How does a nanobody grip a helical surface where greasy and polar side chains sit side by side? The site on this target, a DUF5082 domain-containing protein from Bacillaceae, mixes isoleucines and a valine with hydroxyl, amide and charged groups. A binder has to cover the hydrocarbon while leaving the polar groups either a partner or access to water. All the structures and binding outcomes described here are computer predictions, and none has been measured.

The target sequence is: MSADLLSHYYRLIAENKEKIKRLNEAKTKLSEYKEELAGHYNLFYQPELSDDTWSGQLAEGFETIRKSLQVSYNELKGTKFTNIFISITAKISELQIQIVYYQNCIEAILAAMREEENTKI

The starting nanobody is: QVQLQESGGGLVQAGGSLRLSCAASGTIGSSDIMGWYRQAPGKQREWVAGITSGGNTGYADFVKGRFTISRDNAKNTVFLQMNSLKPEDTAVYYCNRFNWSSGRPTDPWGKGTQVTVSS

The two are predicted to dock like this:
Amino acid sequence: MSADLLSHYYRLIAENKEKIKRLNEAKTKLSEYKEELAGHYNLFYQPELSDDTWSGQLAEGFETIRKSLQVSYNELKGTKFTNIFISITAKISELQIQIVYYQNCIEAILAAMREEENTKI
Amino acid sequence: QVQLQESGGGLVQAGGSLRLSCAASGTIGSSDIMGWYRQAPGKQREWVAGITSGGNTGYADFVKGRFTISRDNAKNTVFLQMNSLKPEDTAVYYCNRFNWSSGRPTDPWGKGTQVTVSS
Repeated sequence: MSADLLSHYYRLIAENKEKIKRLNEAKTKLSEYKEELAGHYNLFYQPELSDDTWSGQLAEGFETIRKSLQVSYNELKGTKFTNIFISITAKISELQIQIVYYQNCIEAILAAMREEENTKI
Repeated sequence: QVQLQESGGGLVQAGGSLRLSCAASGTIGSSDIMGWYRQAPGKQREWVAGITSGGNTGYADFVKGRFTISRDNAKNTVFLQMNSLKPEDTAVYYCNRFNWSSGRPTDPWGKGTQVTVSS
């Protein structure tokens, strides 16, 4: 019974450690994607249109589309990545404190077993 | 290595409240969990509460909502607000850093702060 309960907590700890490992890998991948997206800045802001390259309604249509894409790009690289990183960080923190709780449940069980053995003498 | 100093203990009547403080001499790492522990005479030290750098908290089952752990990262200080105190809460209270991966306290234990709850 106590050995089964100890095994249960050790398994929960191992599961949470694996989840944390995978979440940290996801953060690393997202950081790489964010940097890759930032590297495409020129697609959204270049080339700069000048009087020599602008002509009439076609140039106005291009700039309208370009500004819309710039809004979407800035939302993605800023707010959306930030919200995802916050969510992953919050989940990692939750898993970490659960591990601490499980570890202290184990210590309480071990302490009770030590006291029980002392009283059998 | 970080030195931790507990304070805020004292004598209080059952049903009363105390606020403990744990001041750190150095910067507490983002991966460190701060925790409160207690030890009554003749008993083993037991975990009371923990808090991550992100603010997630955990409590031993005996706390039953009576205690609240918090931290002030700017002051490198952790607090334990203890309400509805019972005589069985009488103990020396300690704080420590806790590496969640190793499952072990990382610093030498301090002197602690005595909490005595009279009936």

Residues are numbered sequentially along each chain, without an antibody numbering scheme. Every mutation is in the binder, and each variant is made from and compared with the incumbent, the best design so far.

What happens when G54D puts an aspartate into CDR2?

Computed binding goes down sharply. G54 only brushes target S93, whereas the aspartate finds no lasting partner and the nanobody adopts a different pose. The loop may need glycine's small size or backbone freedom here, or it may tolerate a charge poorly. The starting design remains the incumbent.

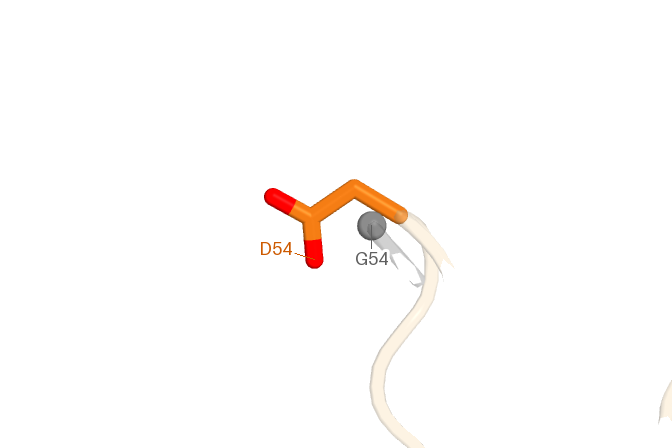
G54D, with the old binder laid onto the new pose; close-ups show the old side chain in gray, the new in orange and target residues in blue, though none is near enough to draw here. The close-ups each come from a single predicted structure, whose polar contacts are dashed; the text follows the consensus of the predictions, so the two can differ.

How does the CDR3 pair S101Y/D107G fare?

The predicted effect is positive, and both mutations are carried forward. S101 makes a backbone hydrogen bond to target K17, and the tyrosine keeps that bond while also resting against the lysine. An aromatic ring suits the hydrocarbon stretch of a lysine side chain, which could explain the gain. Binder position 107 has no steady target contact as either residue, but glycine could alter the loop, so neither mutation can take sole credit.

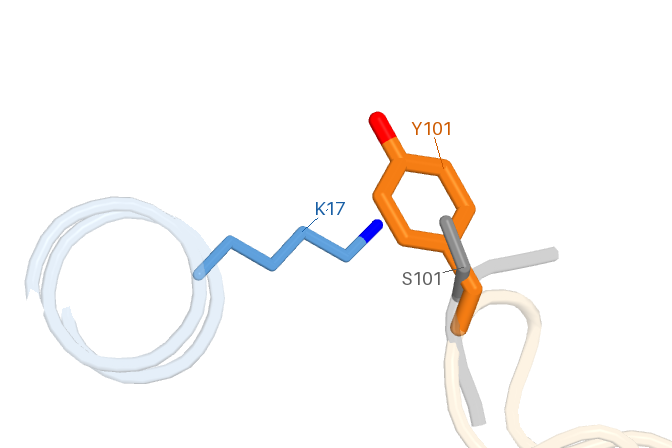
S101Y beside target K17.

What does F98I, an exchange of one hydrophobic CDR3 residue for another, do?

It is predicted to stabilize the complex, and the incumbent now carries F98I/S101Y/D107G. Both phenylalanine and isoleucine lie against target V100, so the partner alone does not explain the improvement. One possibility is that the smaller, branched side chain fits the valine more comfortably and lets the surrounding loop settle.

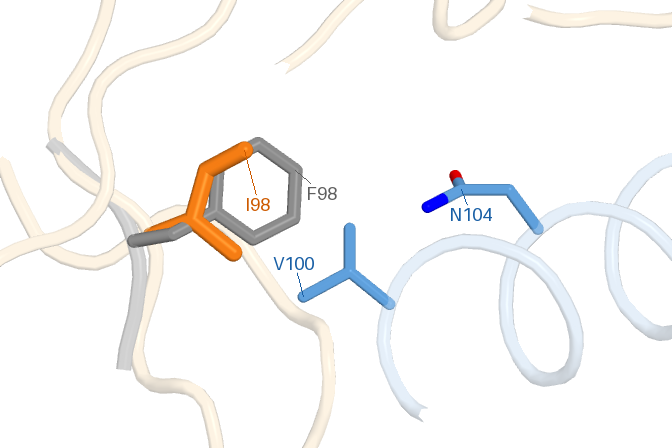
F98I with target V100 and N104.

Does I51V/N56T in CDR2 make a difference?

Computed binding is essentially unchanged, and the incumbent stays. Position 51 grazes target I97 with either side chain. T56 still touches target S93 but lacks the asparagine's hydrogen bond to it, and the bond from binder T52 to the same serine also disappears. These bonds may contribute little net energy, as is common where water can replace a partner.

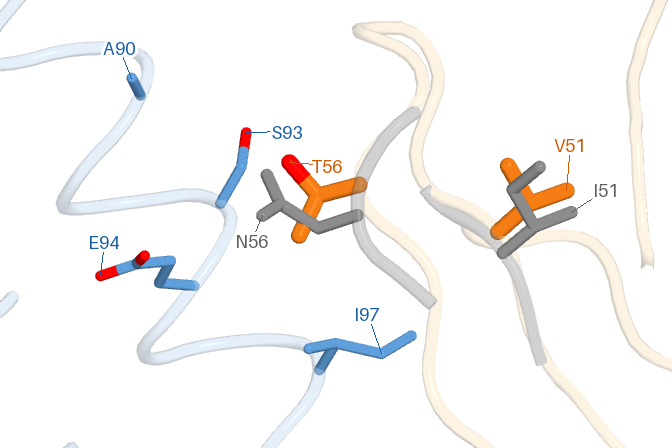
I51V/N56T with target A90, S93, E94 and I97.

What comes of shortening two side chains with N56S/W100A?

The predicted effect is neutral, so neither mutation is kept. S56 preserves the hydrogen bond and packing with target S93 and also reaches I97. In CDR3, W100 covers target I20, Q96 and I99, of which alanine retains only Q96, while binder R104 gains contact with target Q103. The new contacts may offset the lost ones, or the tryptophan may matter less than its size suggests.

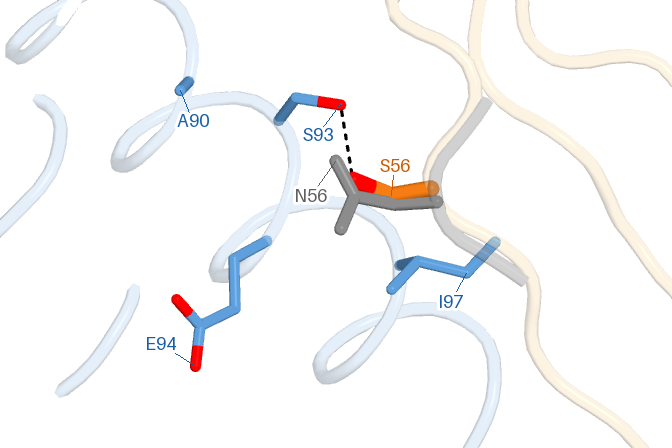
N56S with target A90, S93, E94 and I97.

And if Y101K replaces the CDR3 tyrosine with lysine?

This is predicted to destabilize the complex greatly, and it is not retained. The tyrosine's packing and backbone hydrogen bond with target K17 both vanish, and the lysine makes no persistent contact in their place. Repulsion between two positive side chains is a plausible cause, along with the loss of the ring.

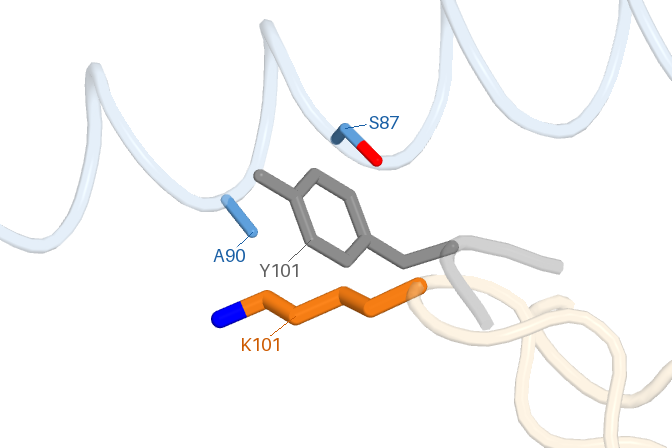
Y101K with target S87 and A90, the old binder laid onto the new pose.

How does the complex respond to G103D, further along CDR3?

Computed binding goes down, so the glycine stays. G103 lightly touches target V100, Q103 and N104. The aspartate packs against Q103, and binder W100 gains a backbone hydrogen bond to that glutamine, but the salt bridge from binder R104 to target E107 is lost. The new negative charge may distract the neighboring arginine or shift the loop, costing more than the added contacts repay.

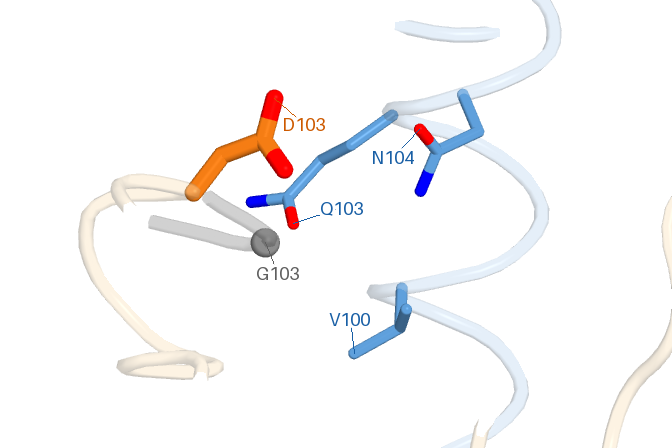
G103D with target V100, Q103 and N104.

What about changing two CDR3 positions with I98V/G103R?

The predicted effect is strongly negative, and the variant is set aside. In the incumbent, I98 meets target V100 and G103 skims the same helix. The variant cannot be placed reliably on the target, so its contacts are unknown. Valine may leave a gap and arginine may crowd the loop, but their effects cannot be separated.

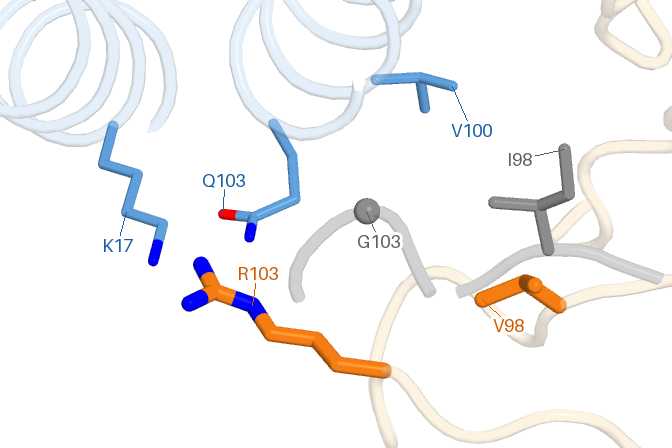
I98V/G103R laid onto the earlier design's pose, with target K17, V100 and Q103.

What follows from T52W in CDR2?

Computed binding goes down steeply, and threonine is retained. T52 uses both sides of its chemistry, hydrogen bonding to target S93 and packing against I97. With tryptophan, no dependable binding arrangement emerges. Since I51V/N56T loses that hydrogen bond without an evident penalty, the bulk of the indole is the likelier problem.

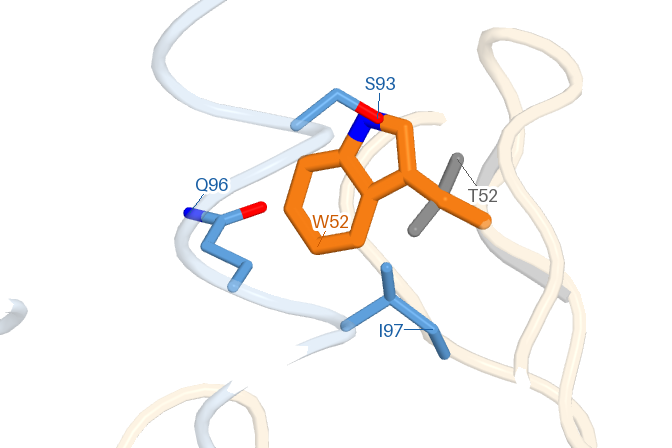
T52W laid onto the earlier design's pose, with target S93, Q96 and I97.

Where does S102D/R104L leave the design?

The pair is predicted to destabilize the complex severely and is dropped. Binder S102 has only a glancing contact with target Q103, while R104 forms the salt bridge with target E107. The variant's placement is uncertain. Leucine cannot make that bridge, and an added aspartate could repel the glutamate, so either mutation or both may be responsible.

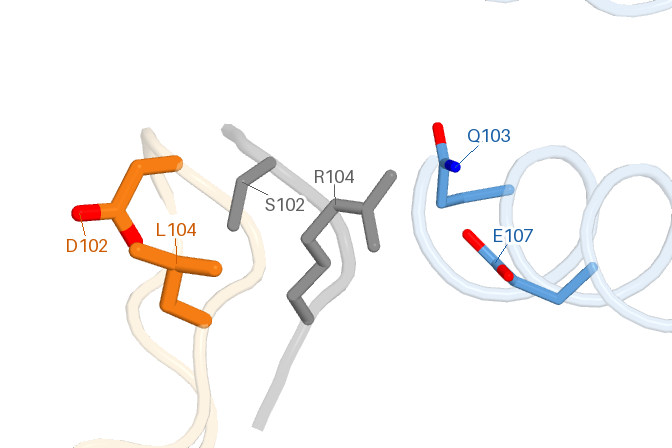
S102D/R104L laid onto the earlier design's pose, with target Q103 and E107.

What is the result of Y101R?

The predicted effect is negative and large, leaving the incumbent in place. The tyrosine's contacts with target K17 give way to a complex with no well-defined pose. Arginine has a flat end that can stack as a ring does, but it shares lysine's positive charge. Together with Y101K, this suggests that a cation is poorly suited to face K17.

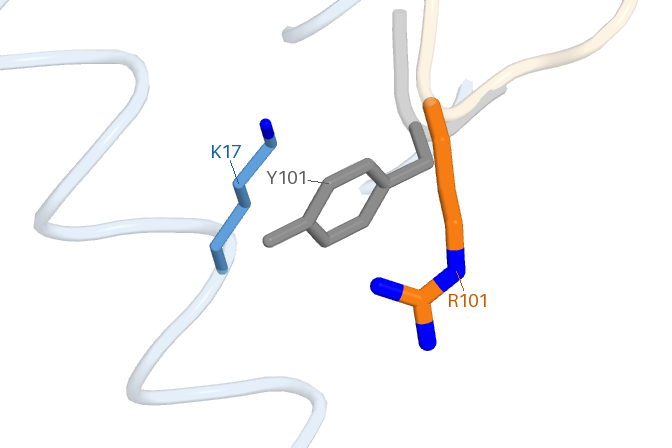
Y101R beside target K17.

How does an aromatic ring introduced by G103F behave?

Computed binding goes down, and the mutation is not adopted. Where glycine hardly meets the target, phenylalanine lies against K17, Q96 and I99. Other binder contacts shift: I33 trades target Q96 and I97 for V100, N56 gains I97, and W100 loses I20. The ring seems to compete for surface that W100 already uses, so its new contacts may come at the expense of the existing fit.

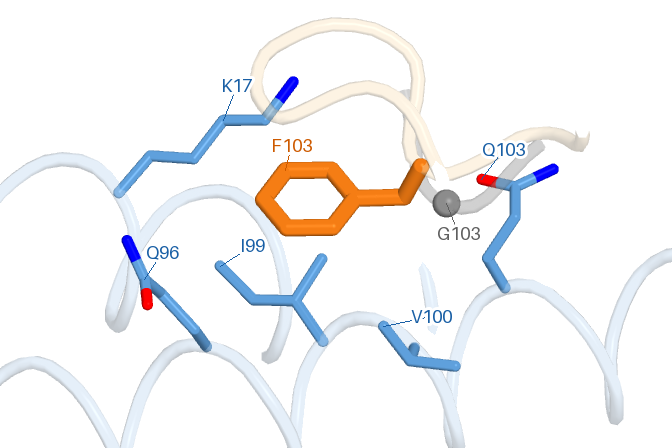
G103F with target K17, Q96, I99, V100 and Q103.

What if G50F/Y59I alters both ends of CDR2?

This variant is predicted to destabilize the complex markedly and goes no further. Binder G50 just reaches target I97, and binder Y59 just reaches the target's Y101. After mutation, the pose is too uncertain to assign contacts. A phenylalanine may not fit where glycine lies near the helix, although the loss of the tyrosine could also matter.

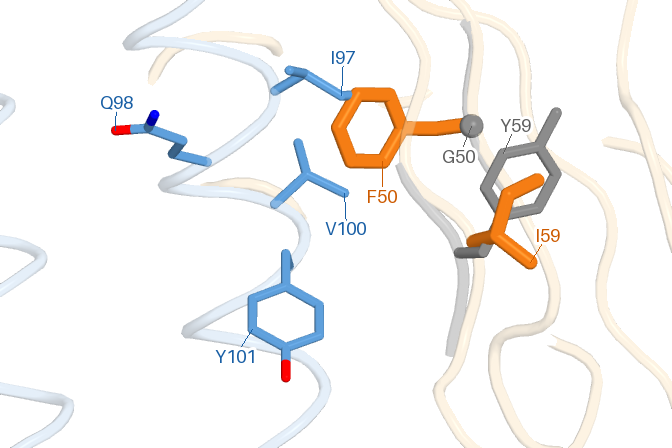
G50F/Y59I laid onto the earlier design's pose, with target I97, Q98, V100 and Y101.

What does I98D do in CDR3?

It sends computed binding far down, so isoleucine remains. The hydrophobic contact with target V100 is replaced by no trustworthy pose at all. Aspartate is costly to strip of water and valine offers it no polar partner, which probably makes it a poor match for this spot.

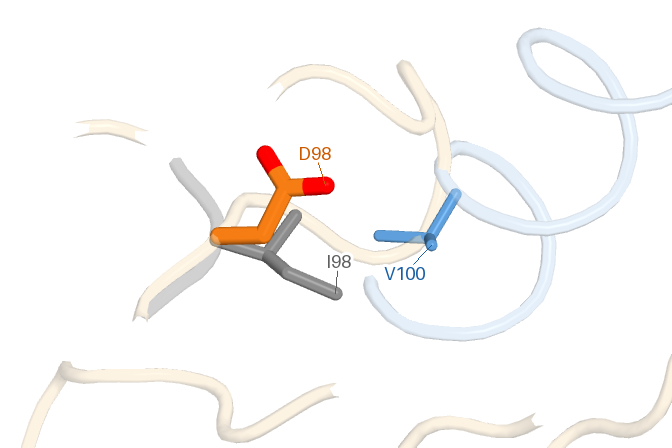
I98D laid onto the earlier design's pose, with target V100.

How does the CDR2 combination G50R/N56G turn out?

Its predicted effect is heavily negative, and the incumbent holds. Beforehand, G50 sits at the edge of target I97 and N56 packs and hydrogen bonds with S93; afterward, no convincing complex is modelled. Position 56 accepts threonine and serine in other variants, while both variants that enlarge position 50 fare badly. That points tentatively to crowding at 50, though no variant changes it alone.

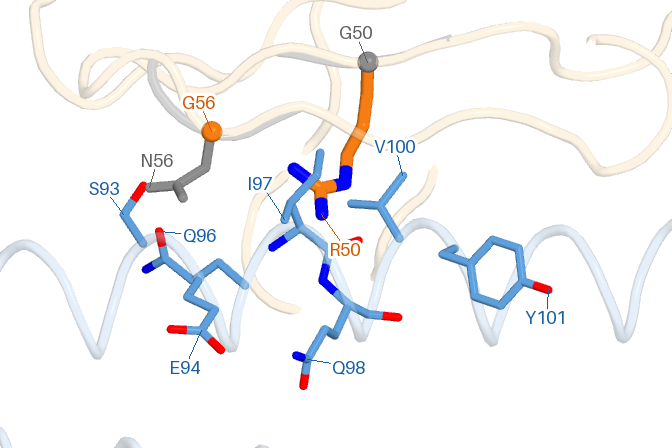
G50R/N56G laid onto the earlier design's pose, with target residues including S93, I97, V100 and Y101.

What happens when Y101F removes the tyrosine's hydroxyl?

Computed binding holds steady, and the incumbent keeps its tyrosine. Phenylalanine reproduces both the packing against target K17 and the backbone hydrogen bond. The hydroxyl therefore appears dispensable, and the comparison with lysine and arginine suggests that the useful feature is an uncharged aromatic ring.

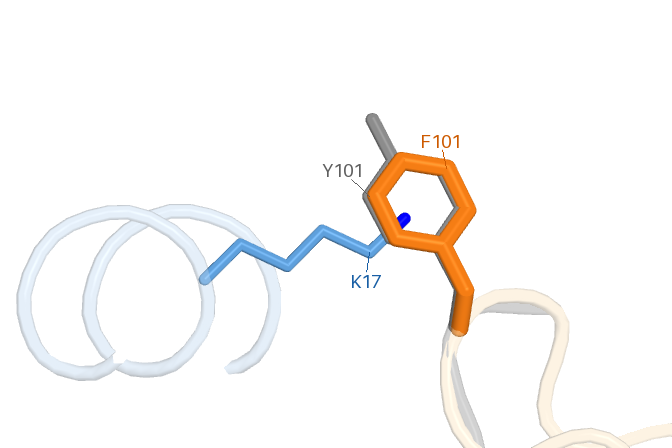
Y101F beside target K17.

Does S102V in CDR3 shift the balance?

The predicted effect is about neutral, and the mutation is not carried forward. Serine and valine each make only marginal contact with target Q103. Binder N56 picks up packing against target E94, with no evident benefit. Position 102 seems peripheral enough to accept either small, uncharged side chain.

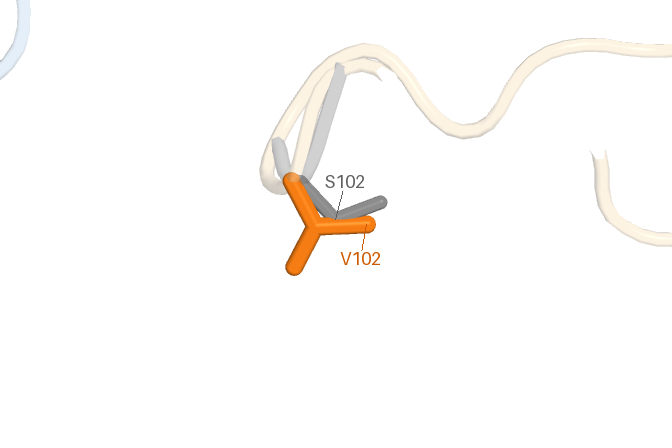
S102V, with no target residue near enough to be drawn.

Which design comes out best overall?

It is the incumbent carrying F98I/S101Y/D107G. Its computed binding is far above that of the starting nanobody, and its interface is predicted with confidence.

Its sequence is: QVQLQESGGGLVQAGGSLRLSCAASGTIGSSDIMGWYRQAPGKQREWVAGITSGGNTGYADFVKGRFTISRDNAKNTVFLQMNSLKPEDTAVYYCNRINWYSGRPTGPWGKGTQVTVSS

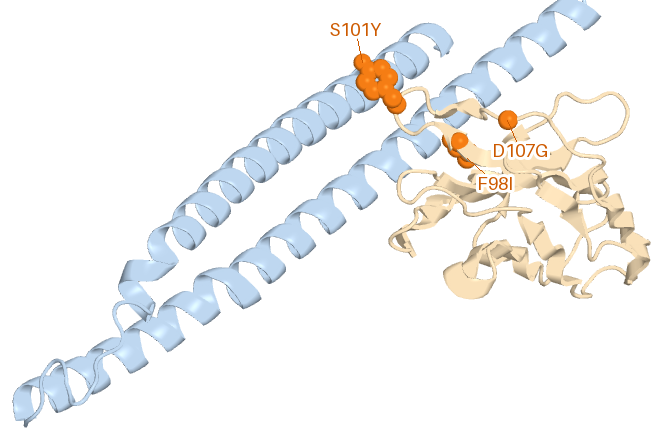
The whole final complex, with the target in pale blue, the binder in pale orange and the side chains that differ from the start as orange spheres.

What, then, does this target want from a binder?

In CDR3, the predictions favor a hydrophobic residue at binder position 98 against target V100, with isoleucine preferred to phenylalanine, and a tyrosine or phenylalanine at 101 against target K17. Glycine does best of the residues tried at 103. Keeping binder R104 opposite target E107 also looks favorable, although that salt bridge is never tested alone. Binder W100 covers target I20, Q96 and I99, yet alanine is tolerated there alongside N56S.

In CDR2, the predictions favor compact residues near target S93 and I97: threonine at 52, glycine at 54 and probably at 50, and a small polar side chain at 56. The rest of the modelled interface pairs binder I33 with target Q96 and I97, W47 with target V100, Y101 and N104, D61 with target Y101, and Q44 with target R114. These binder residues are never mutated, so their preferences remain open.

The predictions disfavor a positive charge at binder position 101, aspartate at 54, 98 or 103, and bulky side chains at 52, 103 and probably 50. A glycine that scarcely touches this target is not necessarily a vacancy to fill, since every variant that enlarges one has lower computed binding.